A nanobody against the helices of FliJ

A helical surface rich in charged and polar side chains poses an awkward chemical problem. Water already solvates such groups well, so a binder must replace the hydrogen bonds it displaces while finding what nonpolar surface it can. The target here was the bacterial flagellar protein FliJ, and the binder was a nanobody. All structures and binding effects were computed from modelled interfaces, not measured.

Target sequence: MADLDPLIRFRKHTVDEKQKILSQLYRDAENLERQRQAIIDKMEREKKLAEEMNAPEALTYLGRYLEGARKKVKIYDAAIKKIEIRIVAAQEDIREAFAEQKKVEITQANRKAEEKKARDHKDDQEMDDIALDGFRRKKDE

Starting nanobody: QVQLQESGGGLVQPGGSLRLSCAASGSTSSILSMGWYRQPPGKQREWVATIMKGGRKIYADSVKGRFAISRDNAKNTVYLQMNDLKPEDTAVYYCNAFVGSKLSWGQGTQVTVSS

Backbone model:
């Protein structure tokens, strides 16, 4: 009877590989979110500085700065959305790989359960034969 | 390692609403996302919604505008508010979570939309 343990190990390795890909996607998204937030935080600091200066040239600078910063935020938002799509796809890949692993595990569990039933039936028959022989011996004694 | 427990499933009429809950227990400090999948009768399982650690929410097109995912960090619980339910929303709904480097799945809760 073929042992399915090597195939189970292979399927587990496949699931682990796909989970590493998903982990990297989460790290990439977190890194981009952090960079995006840093731009937003700087925009708020520049607004406060311009308000404190309360001067026409400070307001002109602020307007130019905010326009550039908003464009950068849009670029980060688009990149994050692309990673989010990949995250959803990677989760489905993991689900499929895990389903394949479980099919093999269930097949092996069923085979082992049937082998155990066969051994238990054989052992029960041997025990019944031993008990019957012992009963006859005691009666003759 | 986390254990996920779904609740809130049931029978509801078309146009009705349900709120599903999924409570996470165990090592919950490393949860990167939680979400919902569903398996309609006789069909392949399909993704519904995901909420990221940072709060970003993503929805399948088929549920946008009708379903809302949310999270209570204090309770480590994710919710799926399902409004304007339709017969095609009938499915077993599964919670999932990505924790550290592994996806975990709940056992599912049945949602039936029938007149």
């Amino acid at each position: 009877m073929a042992d399915l343990d090597p195939l189970i190990r292979f399927r587990k390795h496949t699931v682990d590989e796909k989970q590493k890909i998903l982990s990297q996607l989460y790290r990439d998204a977190e890194n981009l979110e952090r960079q995006r937030q840093a731009i937003i935080d700087k925009m708020e600091r520049e607004k406060k500085l311009a308000e404190e200066m309360n001067a026409p040239e400070a307001l002109t600078y602020l307007g130019r700065y905010l326009e550039g910063a908003r464009k950068k935020v849009k670029i980060y938002d688009a990149a994050i959305k692309k990673i989010e799509i990949r995250i959803v796809a990677a989760q489905e890949d993991i689900r499929e790989a895990f389903a394949e692993q479980k099919k093999v595990e269930i097949t092996q569990a069923n085979r082992k359960a049937e082998e155990k039933k066969a051994r238990d039936h054989k052992d029960d028959q041997e025990m019944d034969d031993i008990a019957l022989d012992g009963f006859r011996r005691k009666k003759d004694e | 390692q986390v254990q996920l427990q779904e609740s809130g499933g049931g029978l509801v009429q078309p146009g009705g609403s349900l709120r599903l809950s999924c409570a996470a227990s165990g090592s919950t400090s490393s949860i990167l996302s939680m979400g919902w999948y569903r398996q309609p009768p006789g069909k392949q399982r399909e993704w519904v919604a995901t909420i990221m650690k940072g709060g970003r929410k993503i929805y399948a097109d088929s549920v946008k505008g009708r379903f809302a995912i949310s999270r209570d960090n204090a309770k480590n619980t994710v919710y799926l508010q399902m409004n304007d339910l339709k017969p095609e929303d009938t499915a077993v709904y599964y919670c999932n979570a990505f924790v550290g480097s592994k996806l975990s799945w709940g056992q599912g809760t049945q949602v039936t939309v029938s007149s």

Numbering runs sequentially along each chain, without an antibody scheme. In the starting model, all three CDR loops met target Y26, while framework residues reached target V88, Q91, E92 and R95. Each step made one swap in the parent, the best design so far.

The first step swapped L to V at position 32 in CDR1, where leucine lay against target Y26. Put simply, the binder was predicted to stick about as tightly as before, and the parent stayed. The pose shifted and valine met target R27, with gained and lost hydrogen bonds perhaps cancelling.

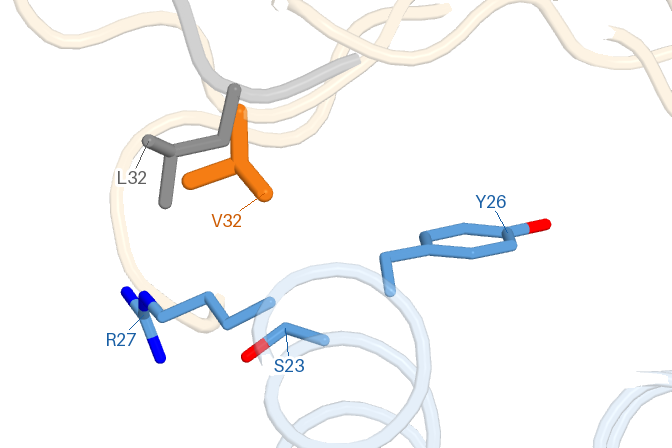
L to V at position 32 near target S23, Y26 and R27, with the old binder overlaid on the new pose (old side chain gray, new orange, target blue). Throughout, dashed lines are the polar contacts of just the one model drawn; only those that persist from model to model count as bonds in the text.

Next came I to V at position 58 in CDR2, whose isoleucine rested on target E84. The prediction was a far worse binder. No reliable pose emerged, suggesting that even one methyl group mattered here.

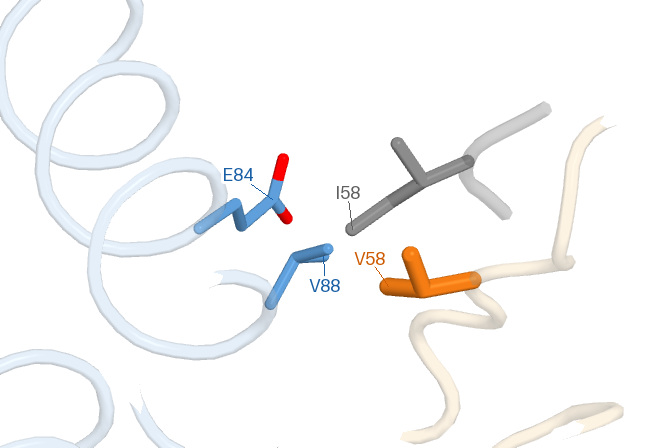
I to V at position 58 near target E84 and V88.

The swap of M to L at position 52 changed a CDR2 residue touching target Y26 and I87. Assessed against the target, it gave a predicted gain in affinity and became the parent. The pose shifted: leucine met Y26 and E30, and binder L32 added target S23 and R27, although binder S33 lost its hydrogen bond to Y26. A branched, less flexible side chain may have seated the loops better.

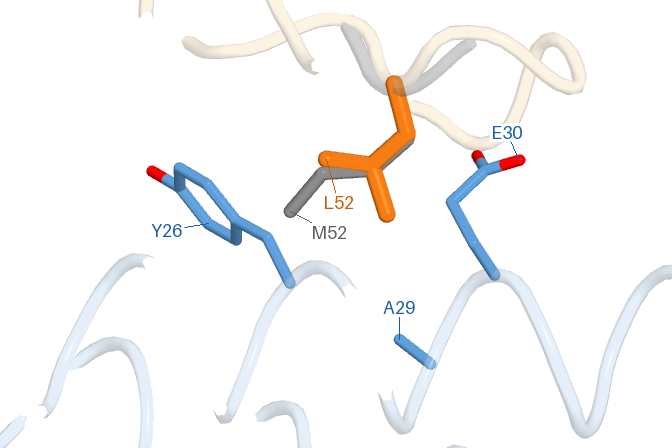
M to L at position 52 near target Y26, A29 and E30, with the old binder overlaid on the new pose.

L to P at position 52 then replaced that leucine against target Y26 and E30. Once proline was introduced, the modelled interaction weakened greatly. Proline kept only Y26, and despite new contacts elsewhere, binder G54 lost a backbone hydrogen bond to target E30. The constrained backbone probably disturbed the loop.

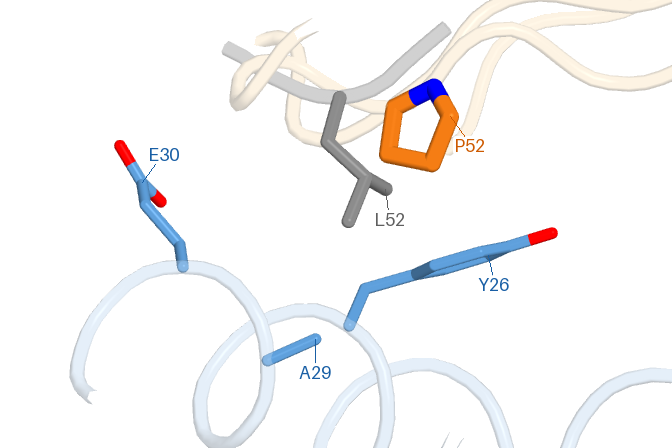
L to P at position 52 near target Y26, A29 and E30.

I to A at position 58 shortened a side chain that lay on target I87 in this parent. The binder was predicted to stick far less tightly. It could not be placed reliably, consistent with a need for nonpolar bulk here.

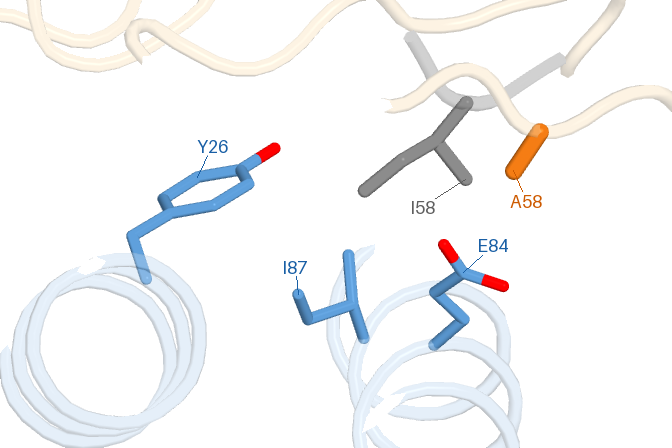
I to A at position 58 near target Y26, E84 and I87.

In CDR3, S to W at position 101 enlarged a residue touching target K20. The model marked this as probably a worse binder. Tryptophan still met K20 and found no new partner, so the contacts did not explain the decline.

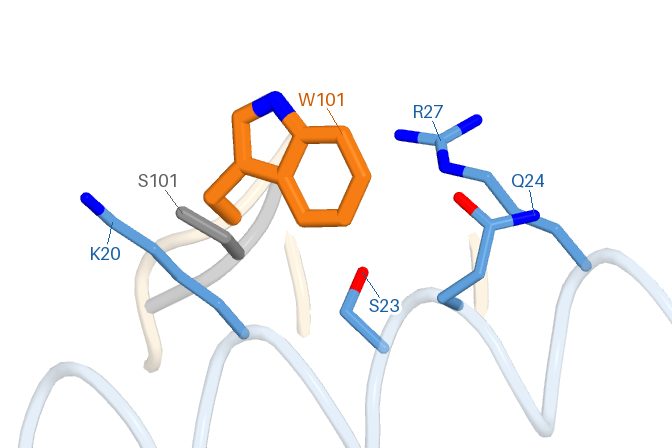
S to W at position 101 near target K20, S23, Q24 and R27.

S to D at position 33 altered a CDR1 serine lying against target Y26. This variant showed a large loss in predicted affinity. No dependable pose was found; a carboxylate may have been costly to bury beside the ring, a helical turn from target E30.

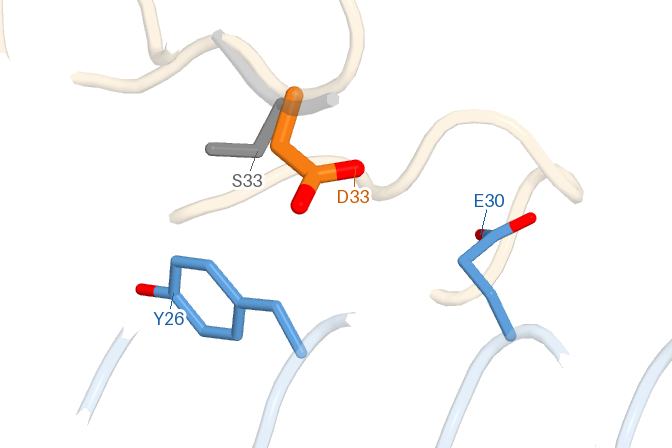
S to D at position 33 near target Y26 and E30, with the variant laid onto the parent's pose.

L to G at position 52 removed the side chain contacting target Y26 and E30. With glycine in place, the computed interaction weakened sharply. The model settled on no clear pose, plausibly because packing was lost and the loop loosened.

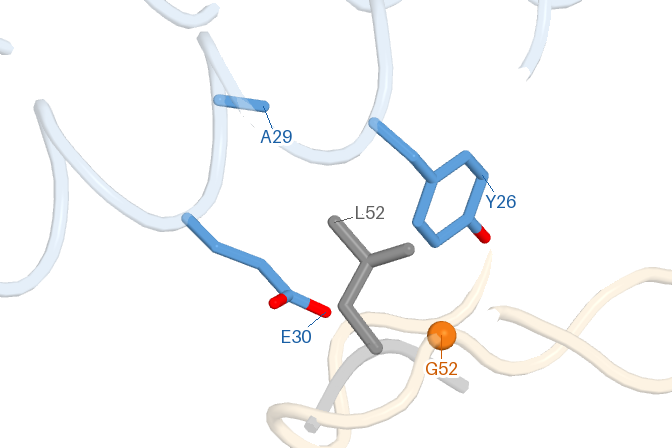
L to G at position 52 near target Y26, A29 and E30.

L to K at position 52 put a positive charge where leucine met target Y26 and E30. This binder was expected to hold far less tightly. Again the placement was uncertain. Nearby acidic groups apparently could not compensate for a charge in a nonpolar packing position.

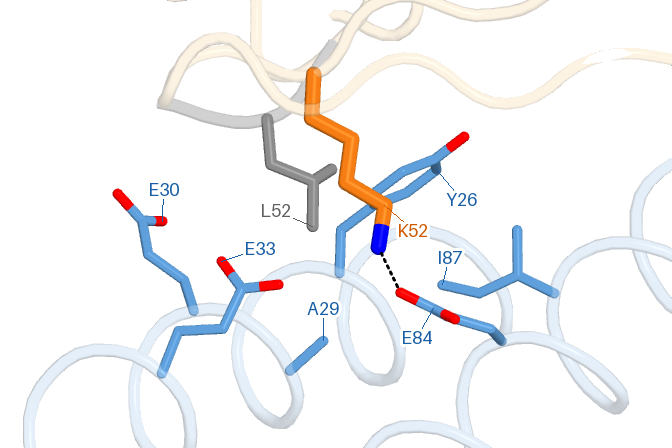
L to K at position 52 near target Y26, E30, E33, E84 and I87.

L to A at position 32 trimmed a leucine spanning target S23, Y26 and R27. The prediction read as a neutral change, and the parent was retained. Alanine made no lasting contact, but binder G100 gained a backbone hydrogen bond to target S23, possibly offsetting the loss.

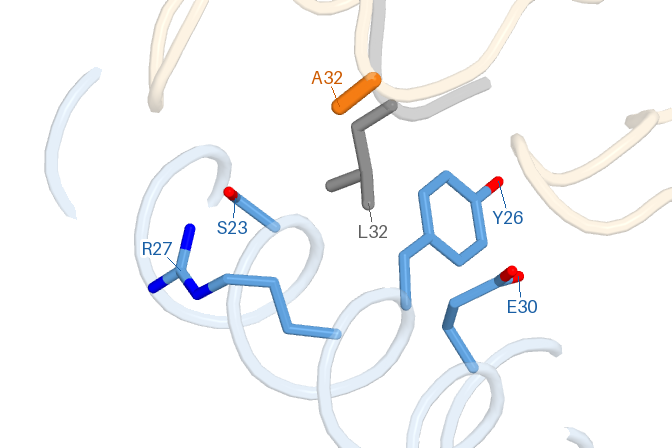
L to A at position 32 near target S23, Y26, R27 and E30.

G to S at position 55 changed a CDR2 glycine that only grazed target E30. Predicted affinity was essentially unchanged, and the swap was not kept. Serine found no consistent partner, suggesting a peripheral position.

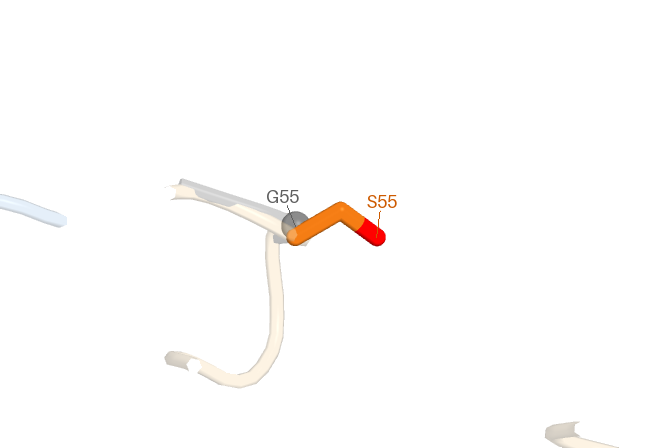
G to S at position 55, with no target residue close enough to draw.

L to Y at position 103 replaced a CDR3 leucine that touched target Q19 in this parent. Once tyrosine was introduced, the modelled interaction strengthened, and this variant became the parent. Tyrosine lay against target L22 and I94, and its backbone hydrogen-bonded to Q19. Binder S33 regained its bond to target Y26, binder Q44 bonded to target R95, and binder T50 switched from Y26 to target Q91, which binder Y37 released. The larger ring probably helped by bridging nonpolar groups on two helices.

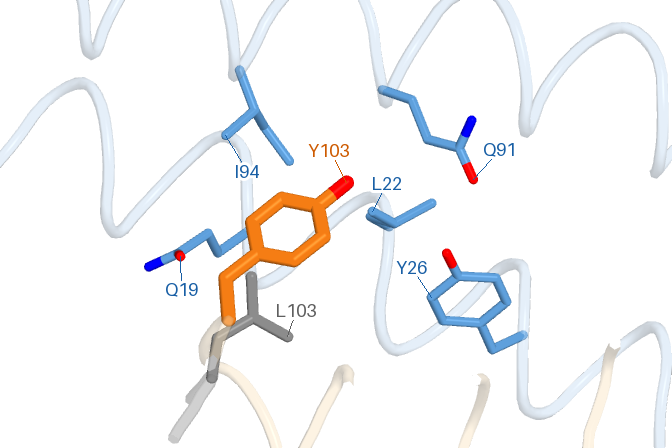
L to Y at position 103 near target Q19, L22, Y26, Q91 and I94.

T to G at position 50 removed the CDR2 hydroxyl bonded to target Q91. Put simply, the binder was predicted to stick much less tightly. Glycine made no stable contact, and binder K102 and Y103 lost their hold on target Q19, so threonine may have steadied the wider interface.

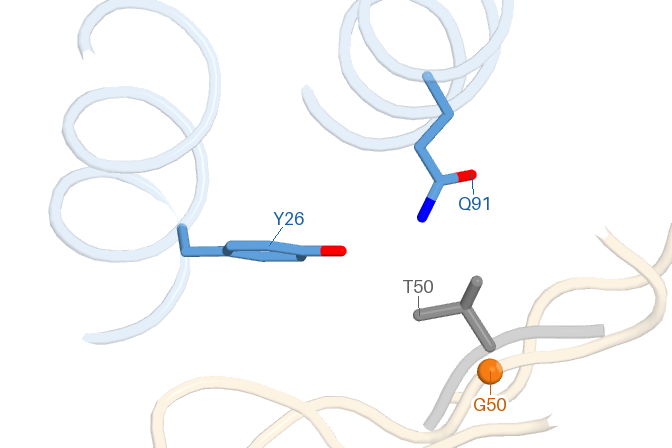
T to G at position 50 near target Y26 and Q91.

I to N at position 58 put an amide where isoleucine rested on target E84. The forecast was a much worse binder. Asparagine met target V88 instead, while binder L52 lost target I87. As with valine and alanine, less nonpolar bulk seemed the likely cause.

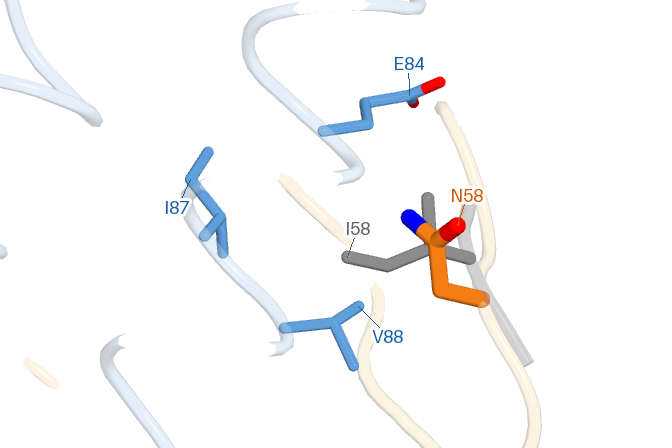
I to N at position 58 near target E84, I87 and V88.

G to N at position 100 changed a CDR3 glycine whose backbone bonded to target S23. Computed affinity hardly moved, and the parent stood. Asparagine had no regular partner, but binder S101 took over bonding to S23, perhaps compensating. Binder K53 lost its salt bridge to target E30.

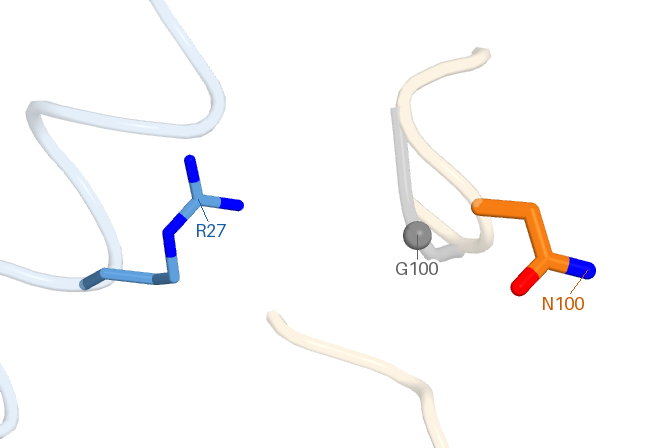
G to N at position 100 near target R27.

L to V at position 32 was tried in the current parent, where leucine covered target S23, Y26 and R27. Once valine was introduced, the predicted interaction weakened greatly. Valine only brushed Y26, and CDR2 lost contacts with target E30, E33 and I87. Since valine and alanine were tolerated in earlier parents, the cost apparently depended on the rest of the interface.

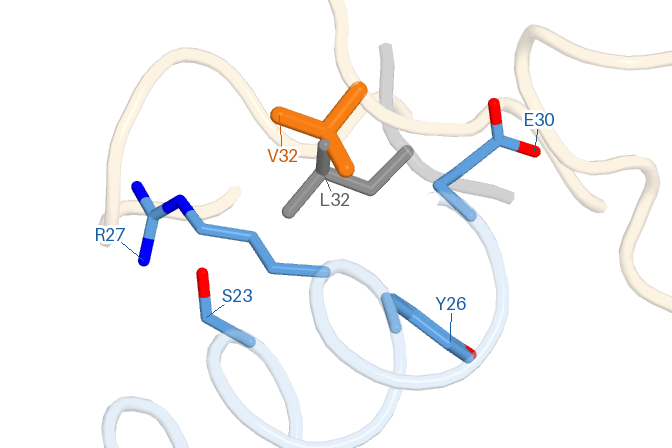
L to V at position 32 near target S23, Y26, R27 and E30.

K to A at position 53 removed a CDR2 lysine that lay against target E30 and formed a salt bridge with it. The binder was predicted to stick much as before, so the parent remained. Alanine scarcely reached E30. The ion pair probably contributed little beyond the cost of desolvating it.

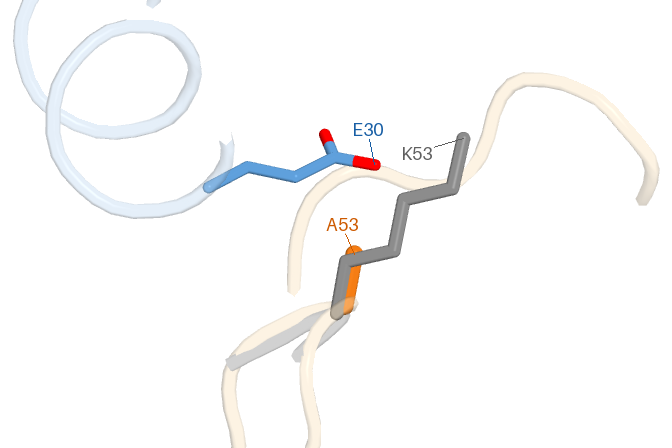
K to A at position 53 near target E30.

The best design carried M to L at position 52 and L to Y at position 103. Its interface was modelled with confidence, and it was predicted to bind far better than the starting nanobody.

Final nanobody: QVQLQESGGGLVQPGGSLRLSCAASGSTSSILSMGWYRQPPGKQREWVATILKGGRKIYADSVKGRFAISRDNAKNTVYLQMNDLKPEDTAVYYCNAFVGSKYSWGQGTQVTVSS

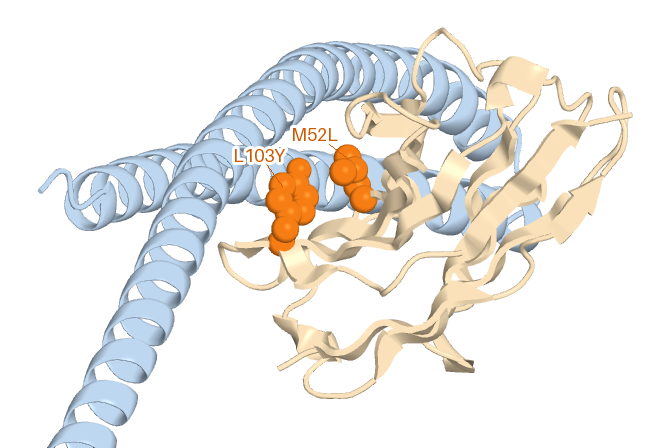
The final complex, with the target pale blue, the binder pale orange and the side chains changed from the start as orange spheres.

The predictions favored close packing around target Y26, supplied by binder L32, S33, L52 and F98. They preferred leucine at binder position 52, isoleucine at 58 against target E84, tyrosine at 103 across target L22 and I94, and threonine at 50 bonded to target Q91. Binder R56 paired with target E33, D77 and E84, and binder W47 covered target V88 and Q91, but neither was varied, nor was F98.

The predictions argued against proline, glycine or lysine at binder position 52, smaller or polar residues at 58, aspartate at 33, glycine at 50, tryptophan at 101 and, in the best design, valine at 32. Positions 53, 55 and 100 tolerated the swaps tried. On this highly charged target, the models favored well-fitted nonpolar and aromatic side chains supported by hydrogen bonds.